# Designing a nanobody against an anti-anti-sigma factor

The target is the anti-anti-sigma factor of Pontibacter akesuensis.

Target sequence: MGVAVQHMGDYSLVVADGHVDAADCQALGKAINQAGLSLHGNVWVDCERVASISTEALRAVLSLSSTADKTGVALVFYQLSPALKEVMRDSRLDSVLHIVPSIAEAGKMCRKGRGL

Starting nanobody, numbered sequentially along the chain: EVQLAESGGGLVEPGGSLRLSCAASGRFARIIFFGWGRQAPGKQRELVATIIGGRYTDYVDSVKGRFTISRDNAKNTVYLQMNSLKPEDTAVYYCNADVLTVGGDITESWGQGTQVTVSS

Modelled complex:
Amino acid sequence: MGVAVQHMGDYSLVVADGHVDAADCQALGKAINQAGLSLHGNVWVDCERVASISTEALRAVLSLSSTADKTGVALVFYQLSPALKEVMRDSRLDSVLHIVPSIAEAGKMCRKGRGL
Amino acid sequence: EVQLAESGGGLVEPGGSLRLSCAASGRFARIIFFGWGRQAPGKQRELVATIIGGRYTDYVDSVKGRFTISRDNAKNTVYLQMNSLKPEDTAVYYCNADVLTVGGDITESWGQGTQVTVSS
């Protein structure tokens, strides 16, 4: 259970797996900070293997999304399970987080954000 | 700016119950997260219960089954029902919130705290 980061040249891929806790979000925070040193920073979060997420992890993700916005980092979440999508909708976090259905849509999101 | 005001603390015997309340006031768009932290003498503050939305809650193990967090979004108020209180629950309890400001920023706020004392 955890979070792993891979650097793919144009973006950092964060792969989350199992139960995501607040401590697991430290790796995402590092990836965002590193991407923020670049004018074209991109961080993609693959949620396909996420089984559950704690409220403290959601708080951490929200704070990190705010940091990414302020530093010009395109932070995008994709392949959320139906259960996780409902959590995001009920909490209205989907209005704050950049959530897309697929890696192809994540790529479009990053190019649009960097074009601004 | 957001102000958080706790109430409901006090002295209670072991096995007793207390209900804490915390009302958010001031200028903000909405409260995204509420939580309750506590700080016992000589210890670091720990967050013991959190809530997002109407029903997504988490608790630390030491309070599971005894404490219940809830919120009333119309009143911007969070509650902590504390049952089966133990002497180790003695602490100052702090309200915690993540606030979406009118300007679109997300900020964390803490209340001033309310004392809970469980005497043996």

Every structure and outcome described here is computed, and none comes from a binding measurement.

## 1. Candidate F33D, R55Y

Q: What happens when the binder takes F33D in CDR1 and R55Y in CDR2?

A: The candidate is inferior to the starting design by the score. Binder F33 originally lies against target T55, L58 and R59, while binder R55 forms salt bridges with target E86 and D90. The changes remove both a broad nonpolar ring and a positive charge. No reliable binding pose emerges, and either change could be responsible.

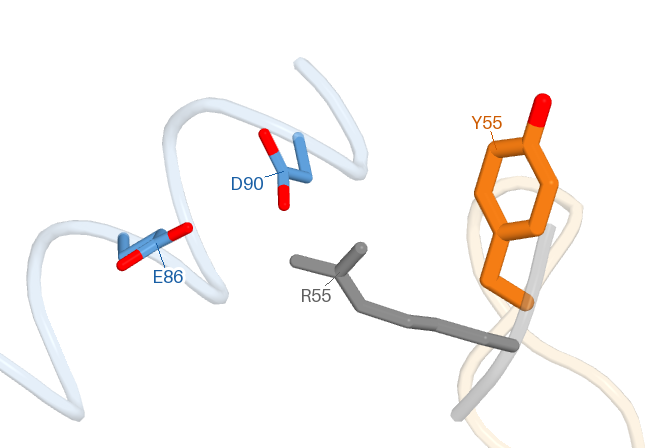
R55Y is overlaid on the earlier pose near target E86 and D90, with the old side chain gray, the new one orange and target residues blue. The close-ups each come from a single predicted structure, whose polar contacts are dashed; the discussion ignores those that don't recur across predictions.

## 2. Candidate F33R, I52V

Q: How does the binder fare with F33R and, in CDR2, I52V?

A: By the score, it is inferior to the start. Binder I52 normally nestles against target L58, S91 and L93, and valine has less reach. Arginine in place of F33 might also be repelled by target R59. Both ideas are inferences, since the candidate cannot be placed with confidence.

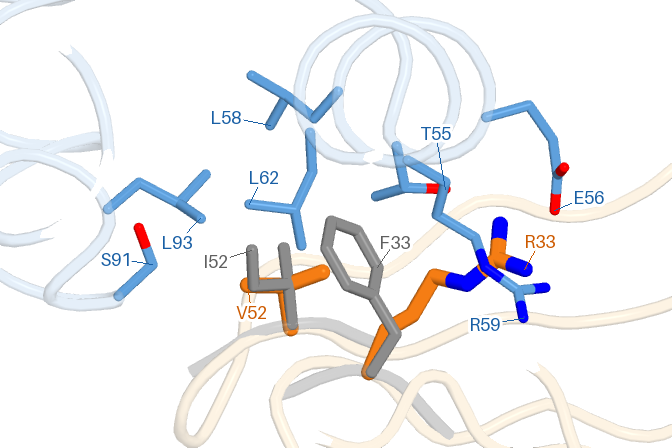
I52V and F33R are overlaid on the earlier pose near target L58, R59, S91 and L93.

## 3. Candidate F33K, T50M, N96V

Q: What follows from combining F33K, T50M and N96V?

A: The result is inferior by the score, so the starting design stays. There, T50 in CDR2 hydrogen-bonds to target T55, and N96 in CDR3 to target R59. Methionine and valine lack the original polar groups, and lysine puts a charge where the F33 ring sits. The new pose is uncertain, and the three effects cannot be separated.

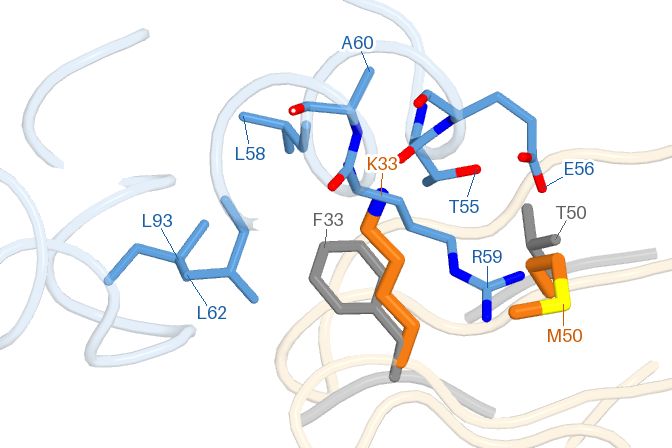
F33K and T50M are overlaid on the earlier pose near target T55, E56, L58 and R59.

## 4. Candidate T57N

Q: What does the CDR2 change T57N do alone?

A: It is superior by the score and gives the best design so far. Threonine and asparagine both only graze target T55, so the contacts do not explain the gain. Binder N57 is carried forward.

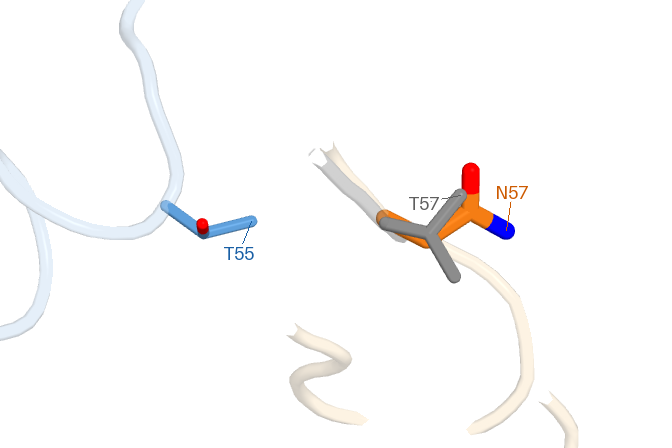
T57N is shown beside target T55.

## 5. Candidate G54T, E108I

Q: How do G54T in CDR2 and E108I in CDR3 affect the design?

A: The score is about level with the best design so far, and neither change is kept. Binder T54 retains glycine's backbone hydrogen bond to target D90 and adds one from its side chain. Meanwhile, the salt bridge from binder E108 to target R59 gives way to faint contact. The effects may cancel, or both may be small.

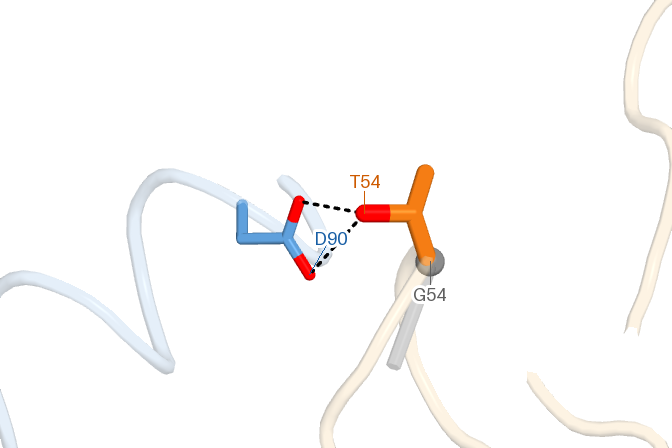
G54T is shown beside target D90.

## 6. Candidate I52T, N57T, E108D

Q: What comes of I52T, N57T and E108D together?

A: This candidate is far inferior by the score and has no dependable pose. Threonine brings a hydroxyl to where binder I52 meets target T55, L58, S91 and L93, which may suit the leucines poorly. However, N57T also undoes a favorable change, and E108D shortens the acid that reaches target R59.

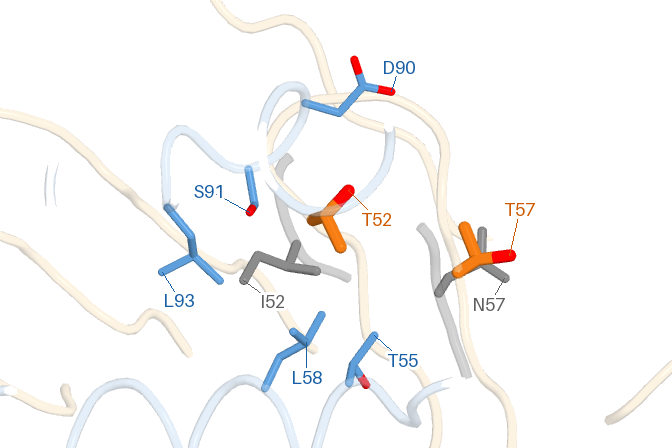
I52T and N57T appear with target T55, L58, S91 and L93.

## 7. Candidate I32Y, G54A

Q: What is the effect of I32Y in CDR1 with G54A in CDR2?

A: The pair is superior by the score, and both changes are kept. Like isoleucine, binder Y32 rests on target L62, and its larger ring may cover this helical surface better. Binder A54 only brushes target D90, without glycine's backbone hydrogen bond, and binder R30 loses packing on target R92 and a hydrogen bond to S95. The gain comes despite these losses and cannot be assigned to either change.

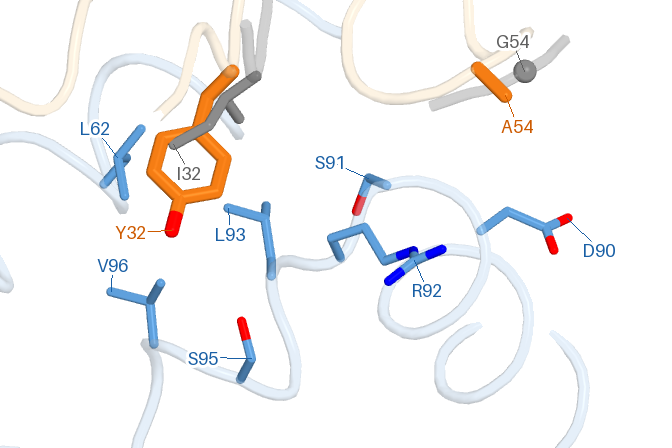
I32Y and G54A appear with target L62, D90, R92, L93 and V96.

## 8. Candidate Y32H, F33M, I52L

Q: How does the design respond to Y32H, F33M and I52L?

A: It is far inferior by the score to the best design so far. Binder Y32 ordinarily touches target L62, binder F33 touches R59, and binder I52 touches T55, L58 and S91. Reshaping all three at once may spoil the fit, but without a trustworthy pose no single change can be blamed.

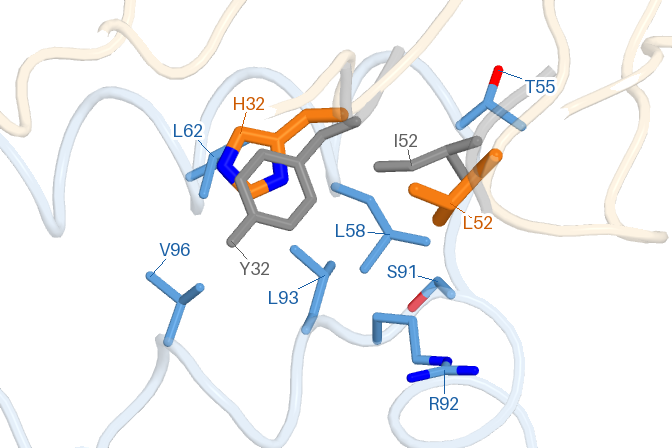
I52L and Y32H are overlaid on the earlier pose near target L58, L62, S91 and L93.

## 9. Candidate F33L

Q: What does F33L do alone?

A: Leucine is inferior by the score. The binder's F33 ring lies against target R59, and with leucine the complex is no longer confidently predicted. Since leucine is also nonpolar, this isolated change suggests that the ring's size or flat face matters.

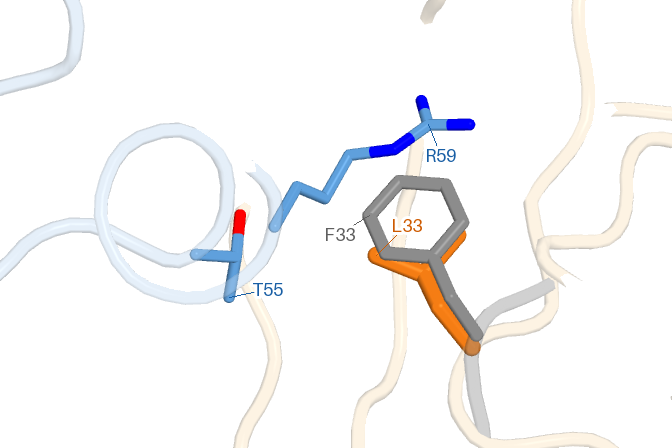
F33L is shown beside target T55 and R59.

## 10. Candidate A54P, D98Y, I106A

Q: What happens with A54P in CDR2 plus D98Y and I106A in CDR3?

A: By the score, the combination is far inferior. Tyrosine cannot reproduce the salt bridge from binder D98 to target R59, and alanine lacks the bulk that binder I106 sets against target L62. Proline may also strain CDR2. The pose is unresolved, so these remain possibilities.

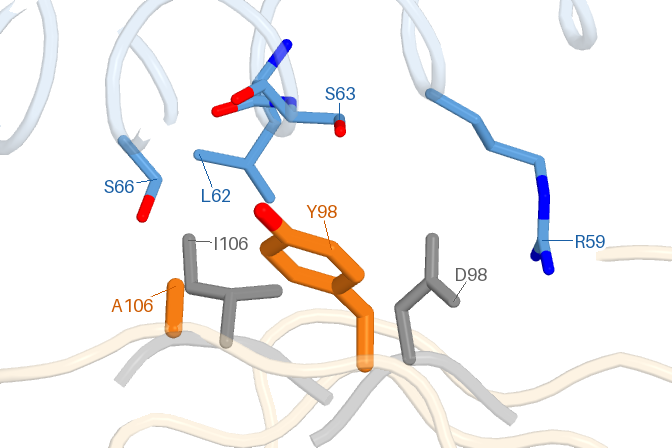
D98Y and I106A appear with target R59, L62, S63 and S66.

## 11. Candidate F33Y, N57I

Q: Where do F33Y and N57I leave the design?

A: They leave it far inferior by the score, with no convincing pose. Tyrosine keeps the ring that meets target R59 but adds a hydroxyl that may not fit. N57I also removes the favorable asparagine near target T55, so tyrosine's share is unknown.

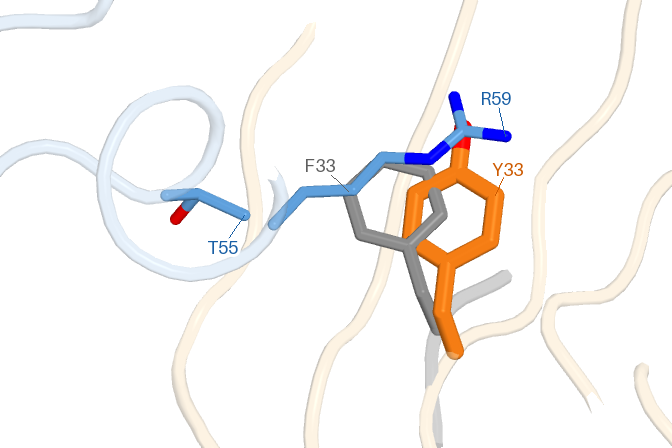
F33Y is shown beside target T55 and R59.

## 12. Candidate I52T, R55G, D98H

Q: What results from I52T, R55G and D98H?

A: The candidate is far inferior by the score. It shrinks the side chain facing target T55, L58 and S91, and removes the charges pairing binder R55 with target D90 and binder D98 with target R59. Its placement is too doubtful to show which loss matters.

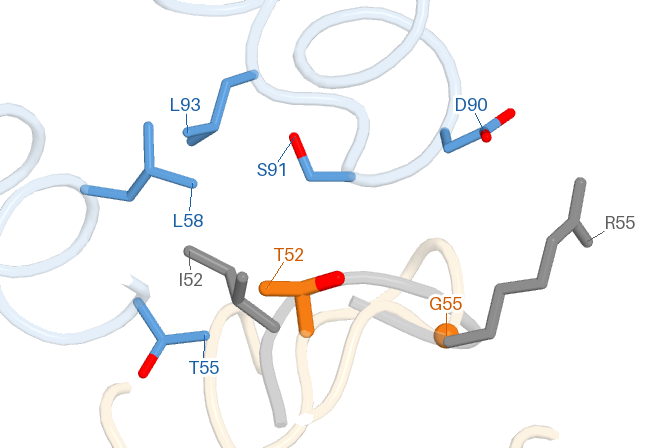
I52T and R55G are overlaid on the earlier pose near target T55, L58, D90 and S91.

## 13. Candidate F28I, N57T

Q: How does the binder fare with F28I in CDR1 and N57T?

A: It is inferior by the score. Binder position 28 makes no lasting contact either way, and position 57 still skims target T55. Elsewhere, binder R30 and Y32 gain packing on target R92, while binder D105 loses a salt bridge to target K70. The result fits the earlier preference for N57, though it does not isolate it.

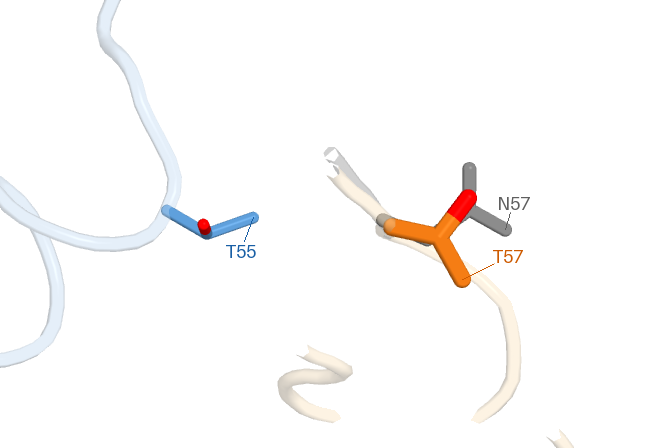
N57T is shown beside target T55.

## 14. Candidate Y56W

Q: What does the CDR2 change Y56W do alone?

A: Tryptophan is far inferior by the score. Binder Y56 hydrogen-bonds to the backbone of target I53 and fits against T55, L58 and V87. Tryptophan is bulkier, lacks the hydroxyl and yields no reliable pose. The site probably depends on tyrosine's shape, its hydrogen bond or both.

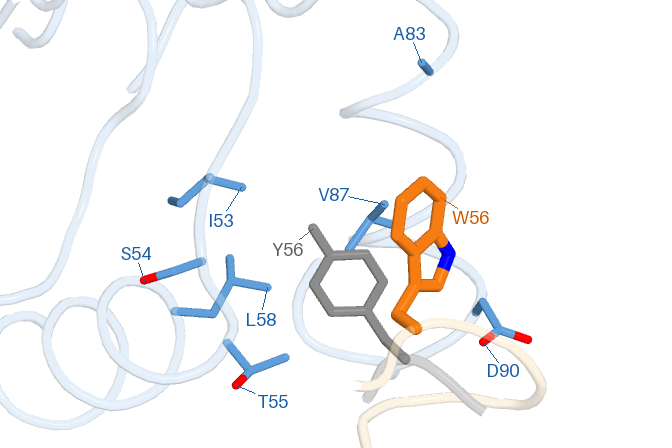
Y56W appears with target I53, T55, L58 and V87.

## 15. Candidate R30H, V102R

Q: What comes of R30H in CDR1 with V102R in CDR3?

A: Superior by the score, this candidate becomes the best design so far. Binder R30 holds a positive charge near target R92, whereas the mostly neutral H30 packs against that arginine, as binder Y32 now does too. Binder R55 loses its salt bridge to target D90. Relief of repulsion is a plausible cause, since position 102 has no stable contact before or after, but V102R may contribute.

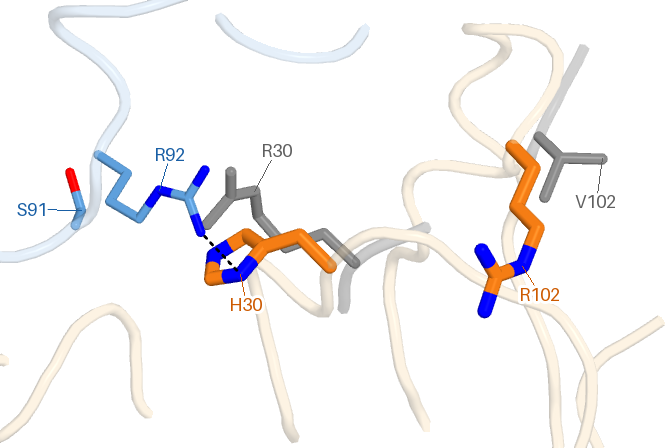
R30H and V102R appear with target S91 and R92.

## 16. Candidate A29S, I52L, G103R

Q: What is the effect of A29S, I52L and G103R, one in each CDR?

A: The set is superior by the score, and all three are carried forward. Binder L52 keeps contact with target L58, S91 and L93 but leaves T55. Binder F33 now reaches target L58 and L62, and binder H30 hydrogen-bonds to the target's S91 backbone. Positions 29 and 103 make no persistent contact. Leucine may let its neighbors settle more closely, although it is not tested alone and also appears in candidate 8.

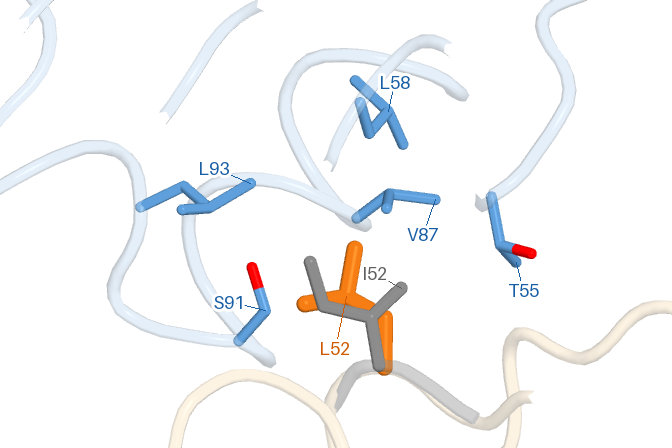
I52L appears with target T55, L58, V87, S91 and L93.

## 17. Candidate F34M, E108N

Q: How does the design respond to F34M and E108N?

A: The score is essentially unchanged, so the best design so far stands. Binder position 34 never steadily engages the target, and N108 trades the salt bridge to target R59 for a glancing touch. Binder Y32, T50 and Y56 gain hydrogen bonds to target S95, R59 and D90 respectively, while binder H30, T50 and Y56 lose those to target S91, T55 and I53. These shifts may balance.

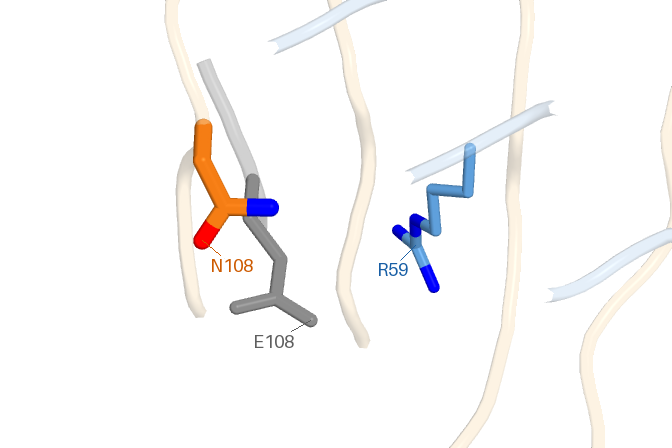
E108N is shown beside target R59.

## 18. Candidate F28I, R55G, E108N

Q: What follows from combining F28I, R55G and E108N?

A: By the score, the candidate is superior, and all three changes are kept. Binder positions 28 and 55 have no consistent contact before or after. E108N again gives up the salt bridge to target R59, and binder Y32 loses contact with target R92. The contacts do not account for the gain, but they suggest that this salt bridge is dispensable.

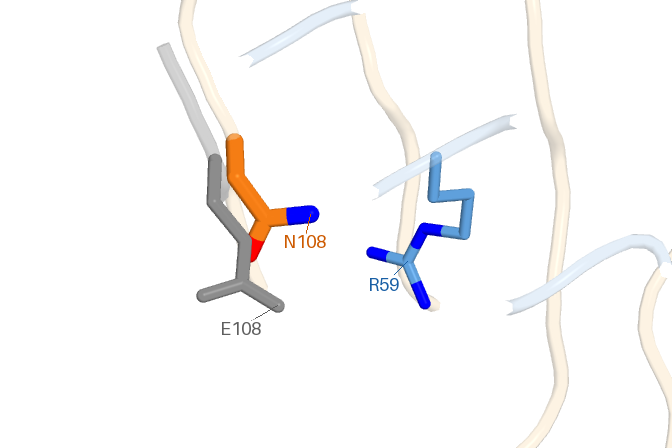
E108N appears next to target R59.

## 19. Candidate H30R, Y32I, L52I

Q: What happens when H30R, Y32I and L52I restore three starting residues?

A: The result is far inferior by the score. Binder R30 hydrogen-bonds to target S95 and the R92 backbone, but brings like charges together again. Binder I32 keeps target L62 while losing tyrosine's contacts with L93 and V96. Binder I52 meets target T55 and L58 instead of S91 and L93, and binder F33 loses T55, L58 and L62. Together, H30, Y32 and L52 appear to support broader packing.

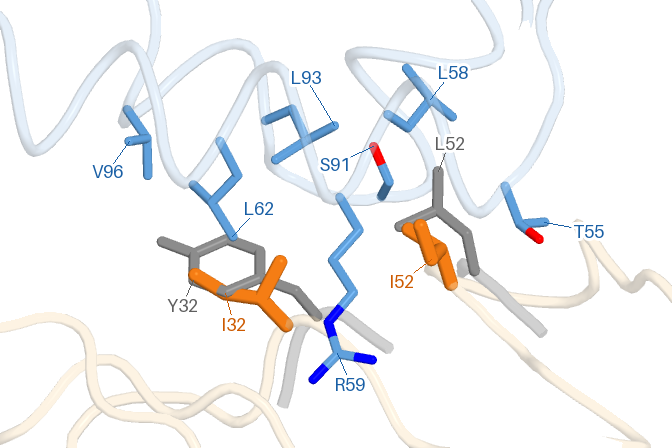
L52I and Y32I appear with target T55, L58, L62, S91, L93 and V96.

## The final design and what the target wants

Candidate 18 is the best overall, far superior to the start by the score and with a confidently predicted interface. It carries F28I, A29S, R30H, I32Y, I52L, G54A, R55G, T57N, V102R, G103R and E108N.

Final sequence: EVQLAESGGGLVEPGGSLRLSCAASGRISHIYFFGWGRQAPGKQRELVATILGAGYNDYVDSVKGRFTISRDNAKNTVYLQMNSLKPEDTAVYYCNADVLTRRGDITNSWGQGTQVTVSS

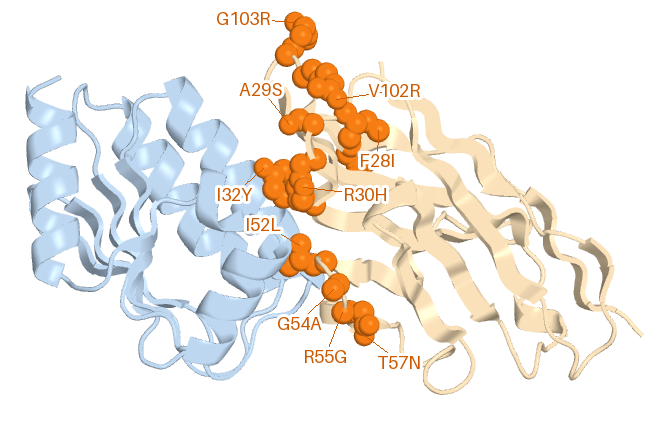
The final complex shows the target in pale blue and the binder in pale orange, with side chains that differ from the start as orange spheres.

The predictions favor an aromatic core against the target's helices. Binder F33 covers target T55, L58, R59 and L62, while binder Y56 meets T55, L58 and V87 and bonds to the I53 backbone. Isolated changes support both choices. Around them, the favored binder has Y32 on target L62, L93 and V96, a nonpolar L52 on S91 and L93, and a mostly neutral H30 against R92. Those three are supported as a group.

The favored design also keeps polar partners: binder D98 and N96 for target R59, binder D58 for T55, binder T50 for E56, and the backbone of binder A54 for D90. Binder I106 adds nonpolar cover on target L62. None of these is tested alone, whereas N57 is favored alone without an evident contact explanation.

The predictions argue against replacing binder F33 or enlarging Y56 and, less directly, against a small or polar residue at 52, arginine at 30, or losing the acid at 98. Salt bridges from binder positions 55 and 108 appear expendable, so predicted binding seems to depend more on well-fitted central packing than on those charge pairs.